# A helical minibinder against a Pseudomonas DUF4376 protein

The target was a DUF4376 domain-containing protein from Pseudomonas, possibly a single domain of it: MMKTYARIEDVVVVELFETDGDISEMFHPDLVWVVVPDGADVACGWTYAAGKFSAPVVPAPTAEEMKAKIAERRWQQVQAGTNADGVHLDTSDTSQVKITGAALEATLDSTYSCDWKAADGSWVTLSATQILAIARAMRAYIQACYDREKALAEEVDAGTFTEAMLDEGWPT

The starting design was an 84-residue minibinder: MSDDDEQEEEIEALIRDALAKFAERLNGATPEEKEAIIERLEEFLQFVVEDVGMSKKRLRKLLYQFFEEEEREILLKELDKIPQ

The two are predicted to dock like this:
Amino acid sequence: MMKTYARIEDVVVVELFETDGDISEMFHPDLVWVVVPDGADVACGWTYAAGKFSAPVVPAPTAEEMKAKIAERRWQQVQAGTNADGVHLDTSDTSQVKITGAALEATLDSTYSCDWKAADGSWVTLSATQILAIARAMRAYIQACYDREKALAEEVDAGTFTEAMLDEGWPT
Amino acid sequence: MSDDDEQEEEIEALIRDALAKFAERLNGATPEEKEAIIERLEEFLQFVVEDVGMSKKRLRKLLYQFFEEEEREILLKELDKIPQ
Repeated sequence: MMKTYARIEDVVVVELFETDGDISEMFHPDLVWVVVPDGADVACGWTYAAGKFSAPVVPAPTAEEMKAKIAERRWQQVQAGTNADGVHLDTSDTSQVKITGAALEATLDSTYSCDWKAADGSWVTLSATQILAIARAMRAYIQACYDREKALAEEVDAGTFTEAMLDEGWPT
Repeated sequence: MSDDDEQEEEIEALIRDALAKFAERLNGATPEEKEAIIERLEEFLQFVVEDVGMSKKRLRKLLYQFFEEEEREILLKELDKIPQ
């Protein structure tokens, strides 16, 4: 019957080996092998002491690590897009520059219009009023994403942040 | 330089291009045309501060760069009315 053995160095599991043979005959006698109970979740990096396998202690994330996760999640939300005034907005960095440029032109010239390629590949003609409304909606959406990031960063500083919060409270 | 810094520079370049166009239009304008151009420029200032998010300090520097004293003082007064 196959058994799993753990090789121990300085109380750390450094190798797992399965055999139906006599492990004492397979390896140098200075190596320490301990049988792993059937069905036990033992992996390299676990400890073995006092006849007992223990999972490694995983350090809690630092505040900086948690804030980096929050910033990445906010970035993903900003890139996800939003709907405004009947148009699905690609809110990527490139689209932000393009709509800002069109909006600036709309302030220069109230008769300005442009053809805009929507996310589904269709074309929509936008008036100056529509361009400004879309630019404002995009900015509000992006600001709401950053407002959520700030709120989560405050939870980190207060010691009340949980990873589940990364999936909650984002604007749509 | 980060991607966010590049985006900010691109947007500021667009703002500078628009300001240059406003200044050029003012140079060739009748008094009635100047009044209309200034009204559009006031809407521009509001958009830049409230929607683009440029600081009023930075925008003041741009107004000194692009406009002569008469128009600049009107625009600075309007900029002061916009919340930051």

The site was largely helical. One stretch of the target, from Asp93 to Ser110, presented the nonpolar side chains of Val97, Leu104 and Leu108. Another, from Leu132 to Tyr146, included the positively charged Arg136 and Arg139. The binder's first helix lay along the former, while its second reached both. All structures and outcomes described here were computed, and none was tested in the laboratory.

## D3F

D3F was predicted to improve binding over the starting design and became the running best. Asp3, in the binder's N-terminal loop, had made no steady contact, whereas Phe3 grazed target Gln96 and Thr100. Binder Ala18 also came to rest against target Leu108. Exchanging a carboxylate for a ring near the target's acidic Asp93 may have helped, although such light contacts offered only a partial explanation.

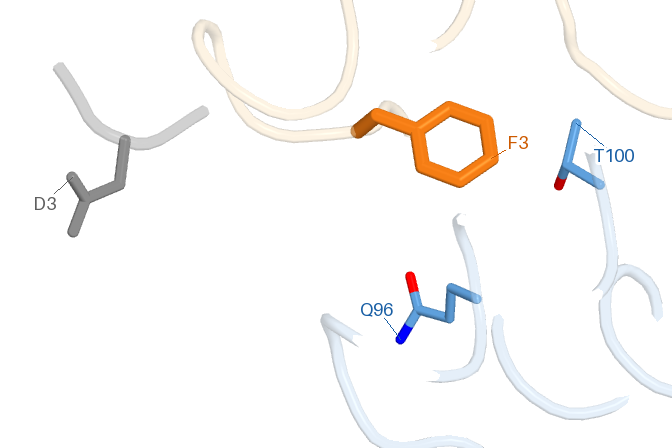
D3F near target Gln96 and Thr100, with the old binder laid onto the new pose, the old side chain gray, the new one orange and target residues blue. Only one of the repeated predictions is pictured each time, with dashes for its possible hydrogen bonds; the discussion ignores those that don't recur across predictions.

## L14A and F47V

Together, L14A and F47V underperformed the running best by a wide margin in silico, yielding no reliable pose. Leu14 had only brushed target Gly101 and Leu104, but Phe47 had nestled among target Ala103, Leu104, Leu132 and Ala135. Valine is too short to span that nonpolar patch, making F47V the likelier cause, though neither change was tested alone.

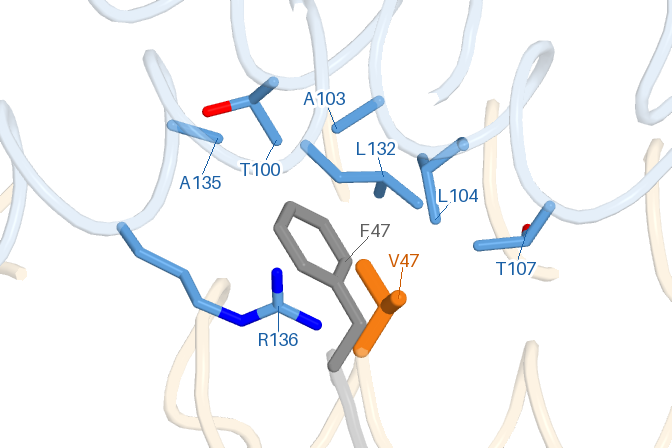
F47V amid target residues including Ala103, Leu104, Leu132 and Ala135.

## I11W

I11W was predicted to impair binding severely. Ile11 had fitted against target Val97 and Thr100, and with tryptophan there the complex could not be modelled with confidence. The broad, rigid indole probably needed more room than the space between the helices allowed.

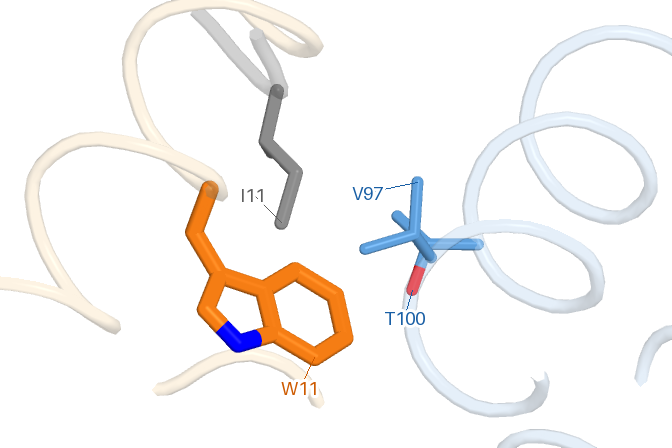
I11W beside target Val97 and Thr100.

## L14M

L14M left predicted binding essentially unchanged and was not kept. Flexible methionine pressed against target Gly101 and Leu104, which leucine had only skimmed, and binder Phe47 reached target Thr107. However, binder Arg25 lost its packing against target Leu108, so the gains and the loss may have offset each other.

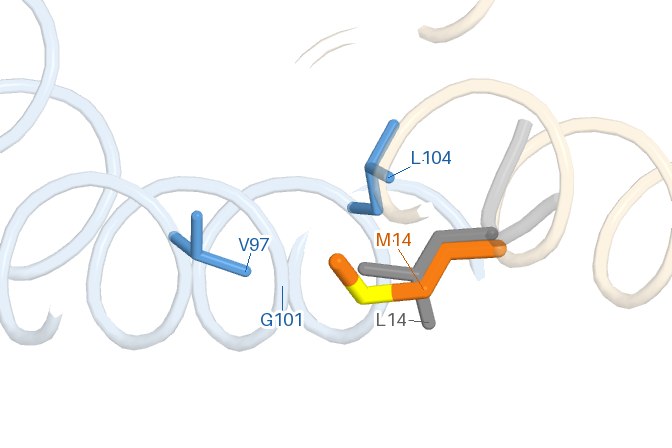
L14M with target Val97, Gly101 and Leu104.

## Q7V and L14F

The mutant combining Q7V and L14F fell far below the running best in silico. Gln7 had hydrogen-bonded to the backbone of target Asp93. Val7 lay against that residue and Val97, but its side chain could not form the bond. Phe14 met target Val97 and Gly101 rather than Leu104.

Binder Ser2 and Asp4 gained polar contacts, while Ile11 lost its hold on target Val97, and Lys21 and Arg25 their packing against target Leu108. The missing hydrogen bond, displacement of the helix by the new ring, or both could have been responsible.

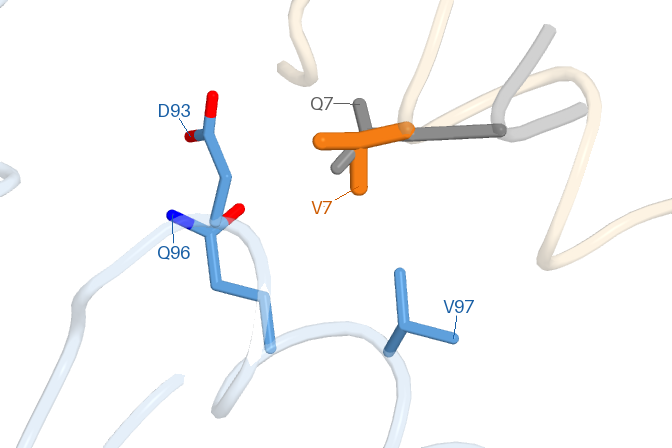
Q7V facing target Asp93, Gln96 and Val97.

## F44H

F44H underperformed the running best in silico. Phe44 had covered target Leu104 and Thr107. His44 stayed against the threonine and hydrogen-bonded to it, but gave up the leucine. Even with a new contact between binder Met1 and target Arg139, the polar ring apparently could not make up for the lost hydrophobic packing.

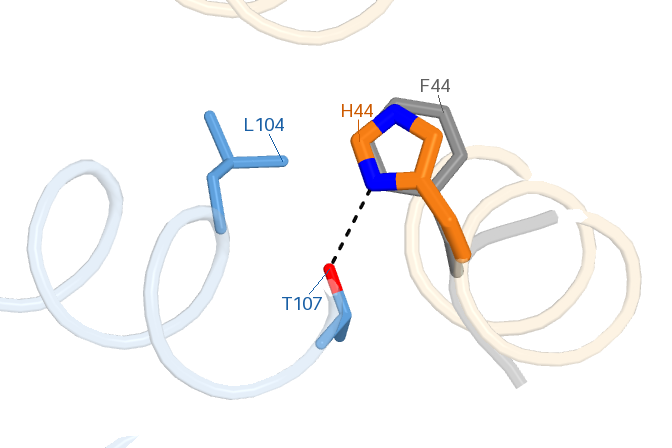
F44H next to target Leu104 and Thr107.

## S2N and E43I

Predicted binding improved with S2N and E43I, and both entered the running best. Where Ser2 had just reached target Arg139, the longer Asn2 hydrogen-bonded to target Gln143 and leaned on Tyr146. Glu43 had lightly touched target Leu132 and Arg136, and Ile43 made similarly faint contact with Thr107 and Leu132. Binder Gln7 also drew closer to target Asp93. The new amide contact and the removal of a charge beside Leu132 were both plausible contributors.

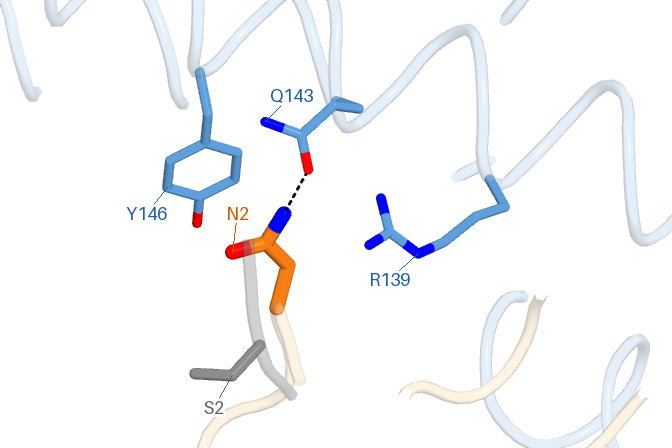
S2N with target Arg139, Gln143 and Tyr146.

## A18E and K21M

A18E with K21M was predicted to impair binding greatly, and no dependable pose emerged. Both original residues had rested against target Leu108. Glu18 would have brought a negative charge to that leucine, near the target's Glu105, while Met21 removed a positive charge from the same area. Either could have been costly.

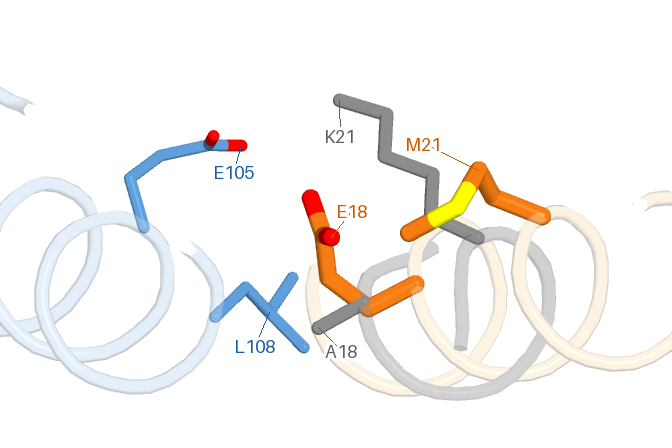
A18E and K21M near target Glu105 and Leu108.

## E10V, I15L and V48I

The combination of E10V, I15L and V48I underperformed in silico. Val10 kept the contact Glu10 had made with target Val97, and Ile48 remained as marginal to target Leu104 as Val48 had been. Leu15, however, only grazed Leu104, against which Ile15 had sat snugly, and binder Gln7 lost its packing against target Asp93. This suggested that branching mattered at position 15, though the other changes may have shared the blame.

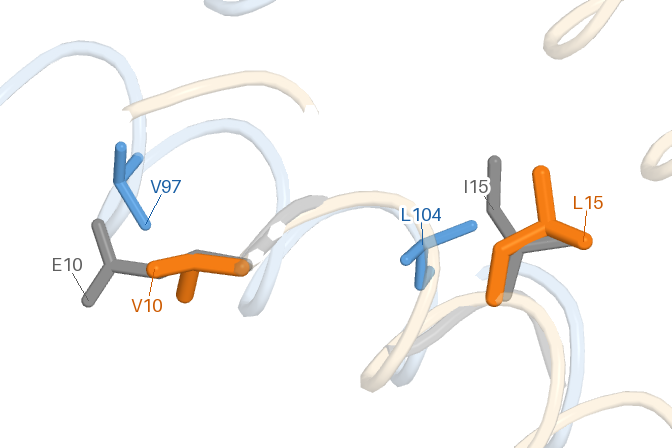
E10V and I15L alongside target Val97 and Leu104.

## F44L and V52Y

A large loss in predicted binding followed F44L and V52Y. Leu44 retained target Thr107 but no longer reached Leu104. Val52 had skimmed target Thr100, whereas Tyr52 lay against target Arg139 and made a backbone hydrogen bond to it. Near the N-terminus, binder Phe3 gained contact with target Gln96, while Gln7 lost its hydrogen bond to Gln96 and its packing against Asp93. The loss of Leu104 echoed F44H, but the bulky tyrosine might also have shifted the binder.

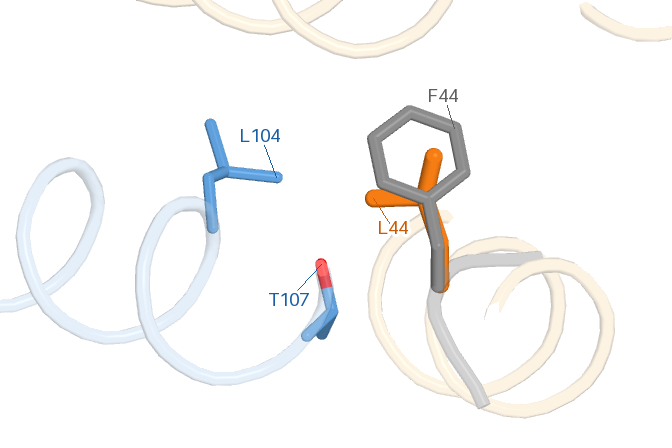
F44L with target Leu104 and Thr107.

## I15D and K21L

The mutant carrying I15D and K21L performed far worse in silico and could not be placed convincingly on the target. Ile15 had lain against target Leu104, and Lys21 against Leu108. Burying aspartate beside a leucine would strip water from a charge without offering it a partner, a likely explanation. As in the K21M mutant, the cost of losing the lysine remained unresolved.

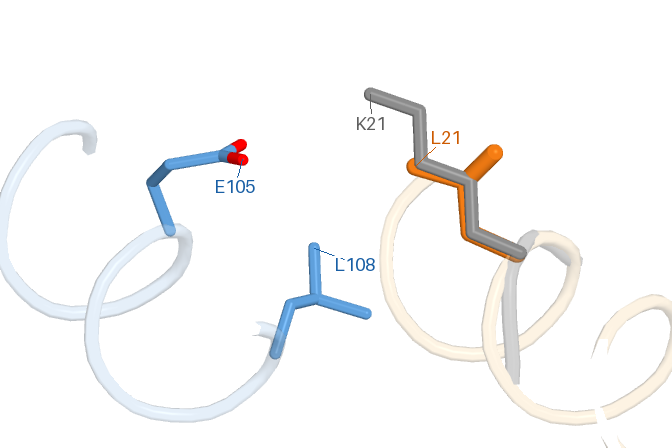
K21L near target Glu105 and Leu108, with the mutant laid onto the earlier design's pose.

## D4P, R40S and D51P

D4P, R40S and D51P were together predicted to impair binding sharply, leaving no trustworthy pose. Asp4 had sat near the like charge of target Asp93, so its removal seemed the least harmful. Arg40 had hydrogen-bonded to the backbone of target Ala106 and Thr107, probably beyond serine's reach. Asp51 had formed a salt bridge with target Arg136 and a backbone hydrogen bond to Arg139, and proline there may also have distorted the binder's second helix.

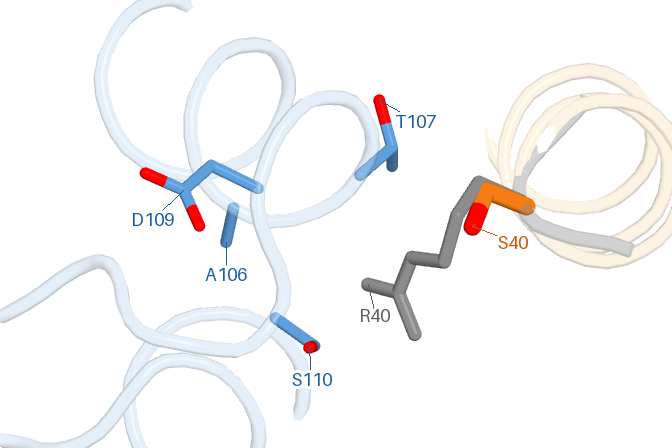
R40S near target Ala106, Thr107, Asp109 and Ser110, with the mutant laid onto the earlier design's pose.

## M1S, L41G and D51Q

With M1S, L41G and D51Q, the mutant outperformed the running best in silico and replaced it. Position 1 made no steady contact before or after, and Gly41 came faintly into touch with target Leu108. Gln51 gave up the salt bridge and backbone hydrogen bond of Asp51, instead lying against target Arg136 and Arg139.

Target Leu108 lost packing from binder Ala18, Lys21 and Arg25 but gained it from Arg40. Lys21 formed a salt bridge with target Glu105, and Ile43 settled against target Thr107. The benefit may have come from this overall reseating, and no single change could be credited.

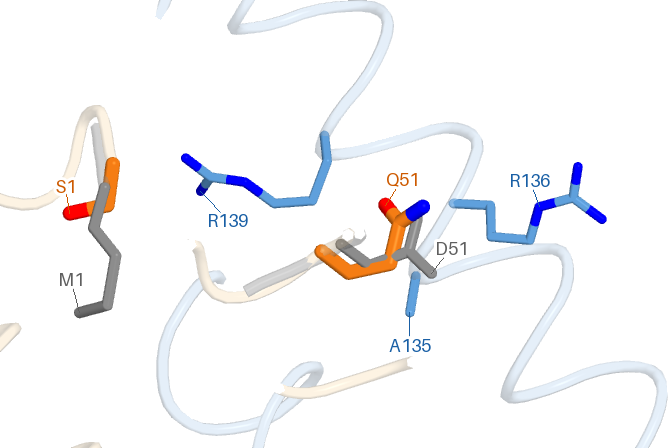
D51Q and M1S, shown with target Ala135, Arg136 and Arg139.

## F3L, R25L and Q51R

Predicted binding dropped steeply with F3L, R25L and Q51R, and the pose became uncertain. Phe3 had by then rested against target Arg139, Arg25 had hydrogen-bonded to the backbone of target Leu108, and Gln51 had met target Arg136 and Arg139. The leucines removed a ring and a hydrogen-bond donor, while Arg51 would have faced positive charges. Repulsion was a plausible cause, but was not isolated.

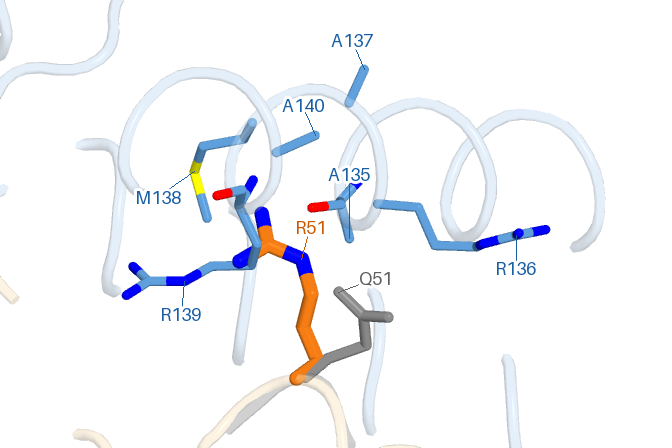
Q51R near target Arg136 and Arg139, with the mutant laid onto the earlier design's pose.

## A36G

A36G made no appreciable difference in silico and was not retained. Neither alanine nor glycine made steady contact with the target. Binder Asn2 moved from target Gln143 and Tyr146 to Arg139, suggesting that its particular partners were not essential.

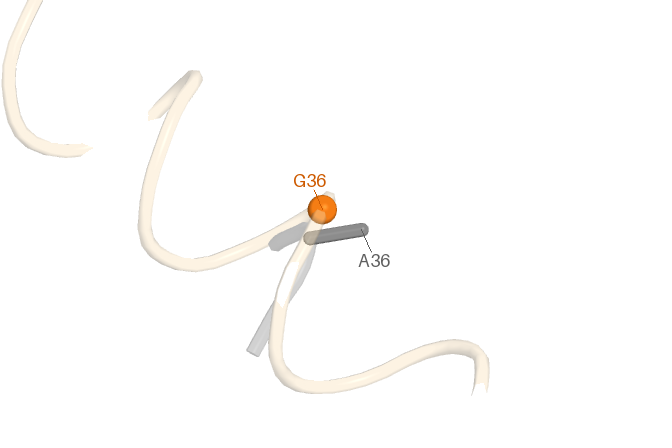
A36G, with no target residue close enough to be drawn.

## What the target wants from a binder

The best design carried M1S, S2N, D3F, L41G, E43I and D51Q. It far outperformed the starting design in silico, with a confidently predicted interface.

Its sequence was: SNFDDEQEEEIEALIRDALAKFAERLNGATPEEKEAIIERGEIFLQFVVEQVGMSKKRLRKLLYQFFEEEEREILLKELDKIPQ

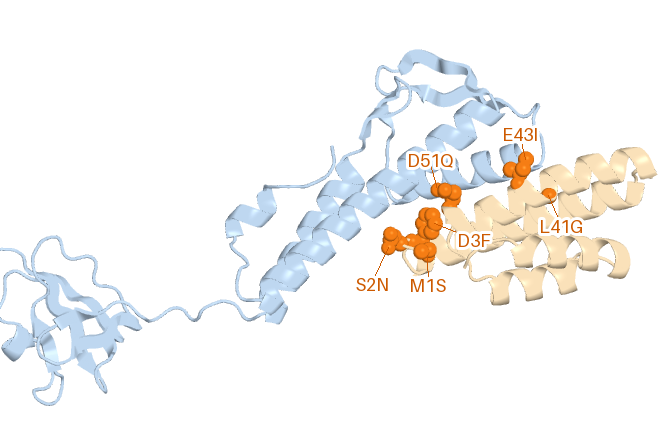
The final complex, with the target pale blue, the binder pale orange and side chains that differ from the start as orange spheres.

The predictions favored a well-fitted hydrophobic center: binder Ile11 against target Val97 and Thr100, Ile15 and Phe44 against Leu104, Phe22 against Leu108, and Phe47 reaching Leu132 and Ala135. Single changes supported isoleucine over tryptophan at position 11 and phenylalanine over histidine at 44, while leucine and methionine were comparable at 14.

Around this center, the favored design kept long polar side chains. Binder Gln7, Arg25 and Arg40 hydrogen-bonded to the target backbone, and Lys21 paired with target Glu105. Near target Arg139 it carried phenylalanine at position 3, which had outperformed aspartate as a single change, and glutamine at 51, where a salt bridge proved dispensable.

On the less certain evidence of combined changes, the predictions argued against shrinking Phe47, removing the backbone-binding side chains, placing acids at positions 15 or 18 beside the target's leucines, and putting proline or a positive charge at 51.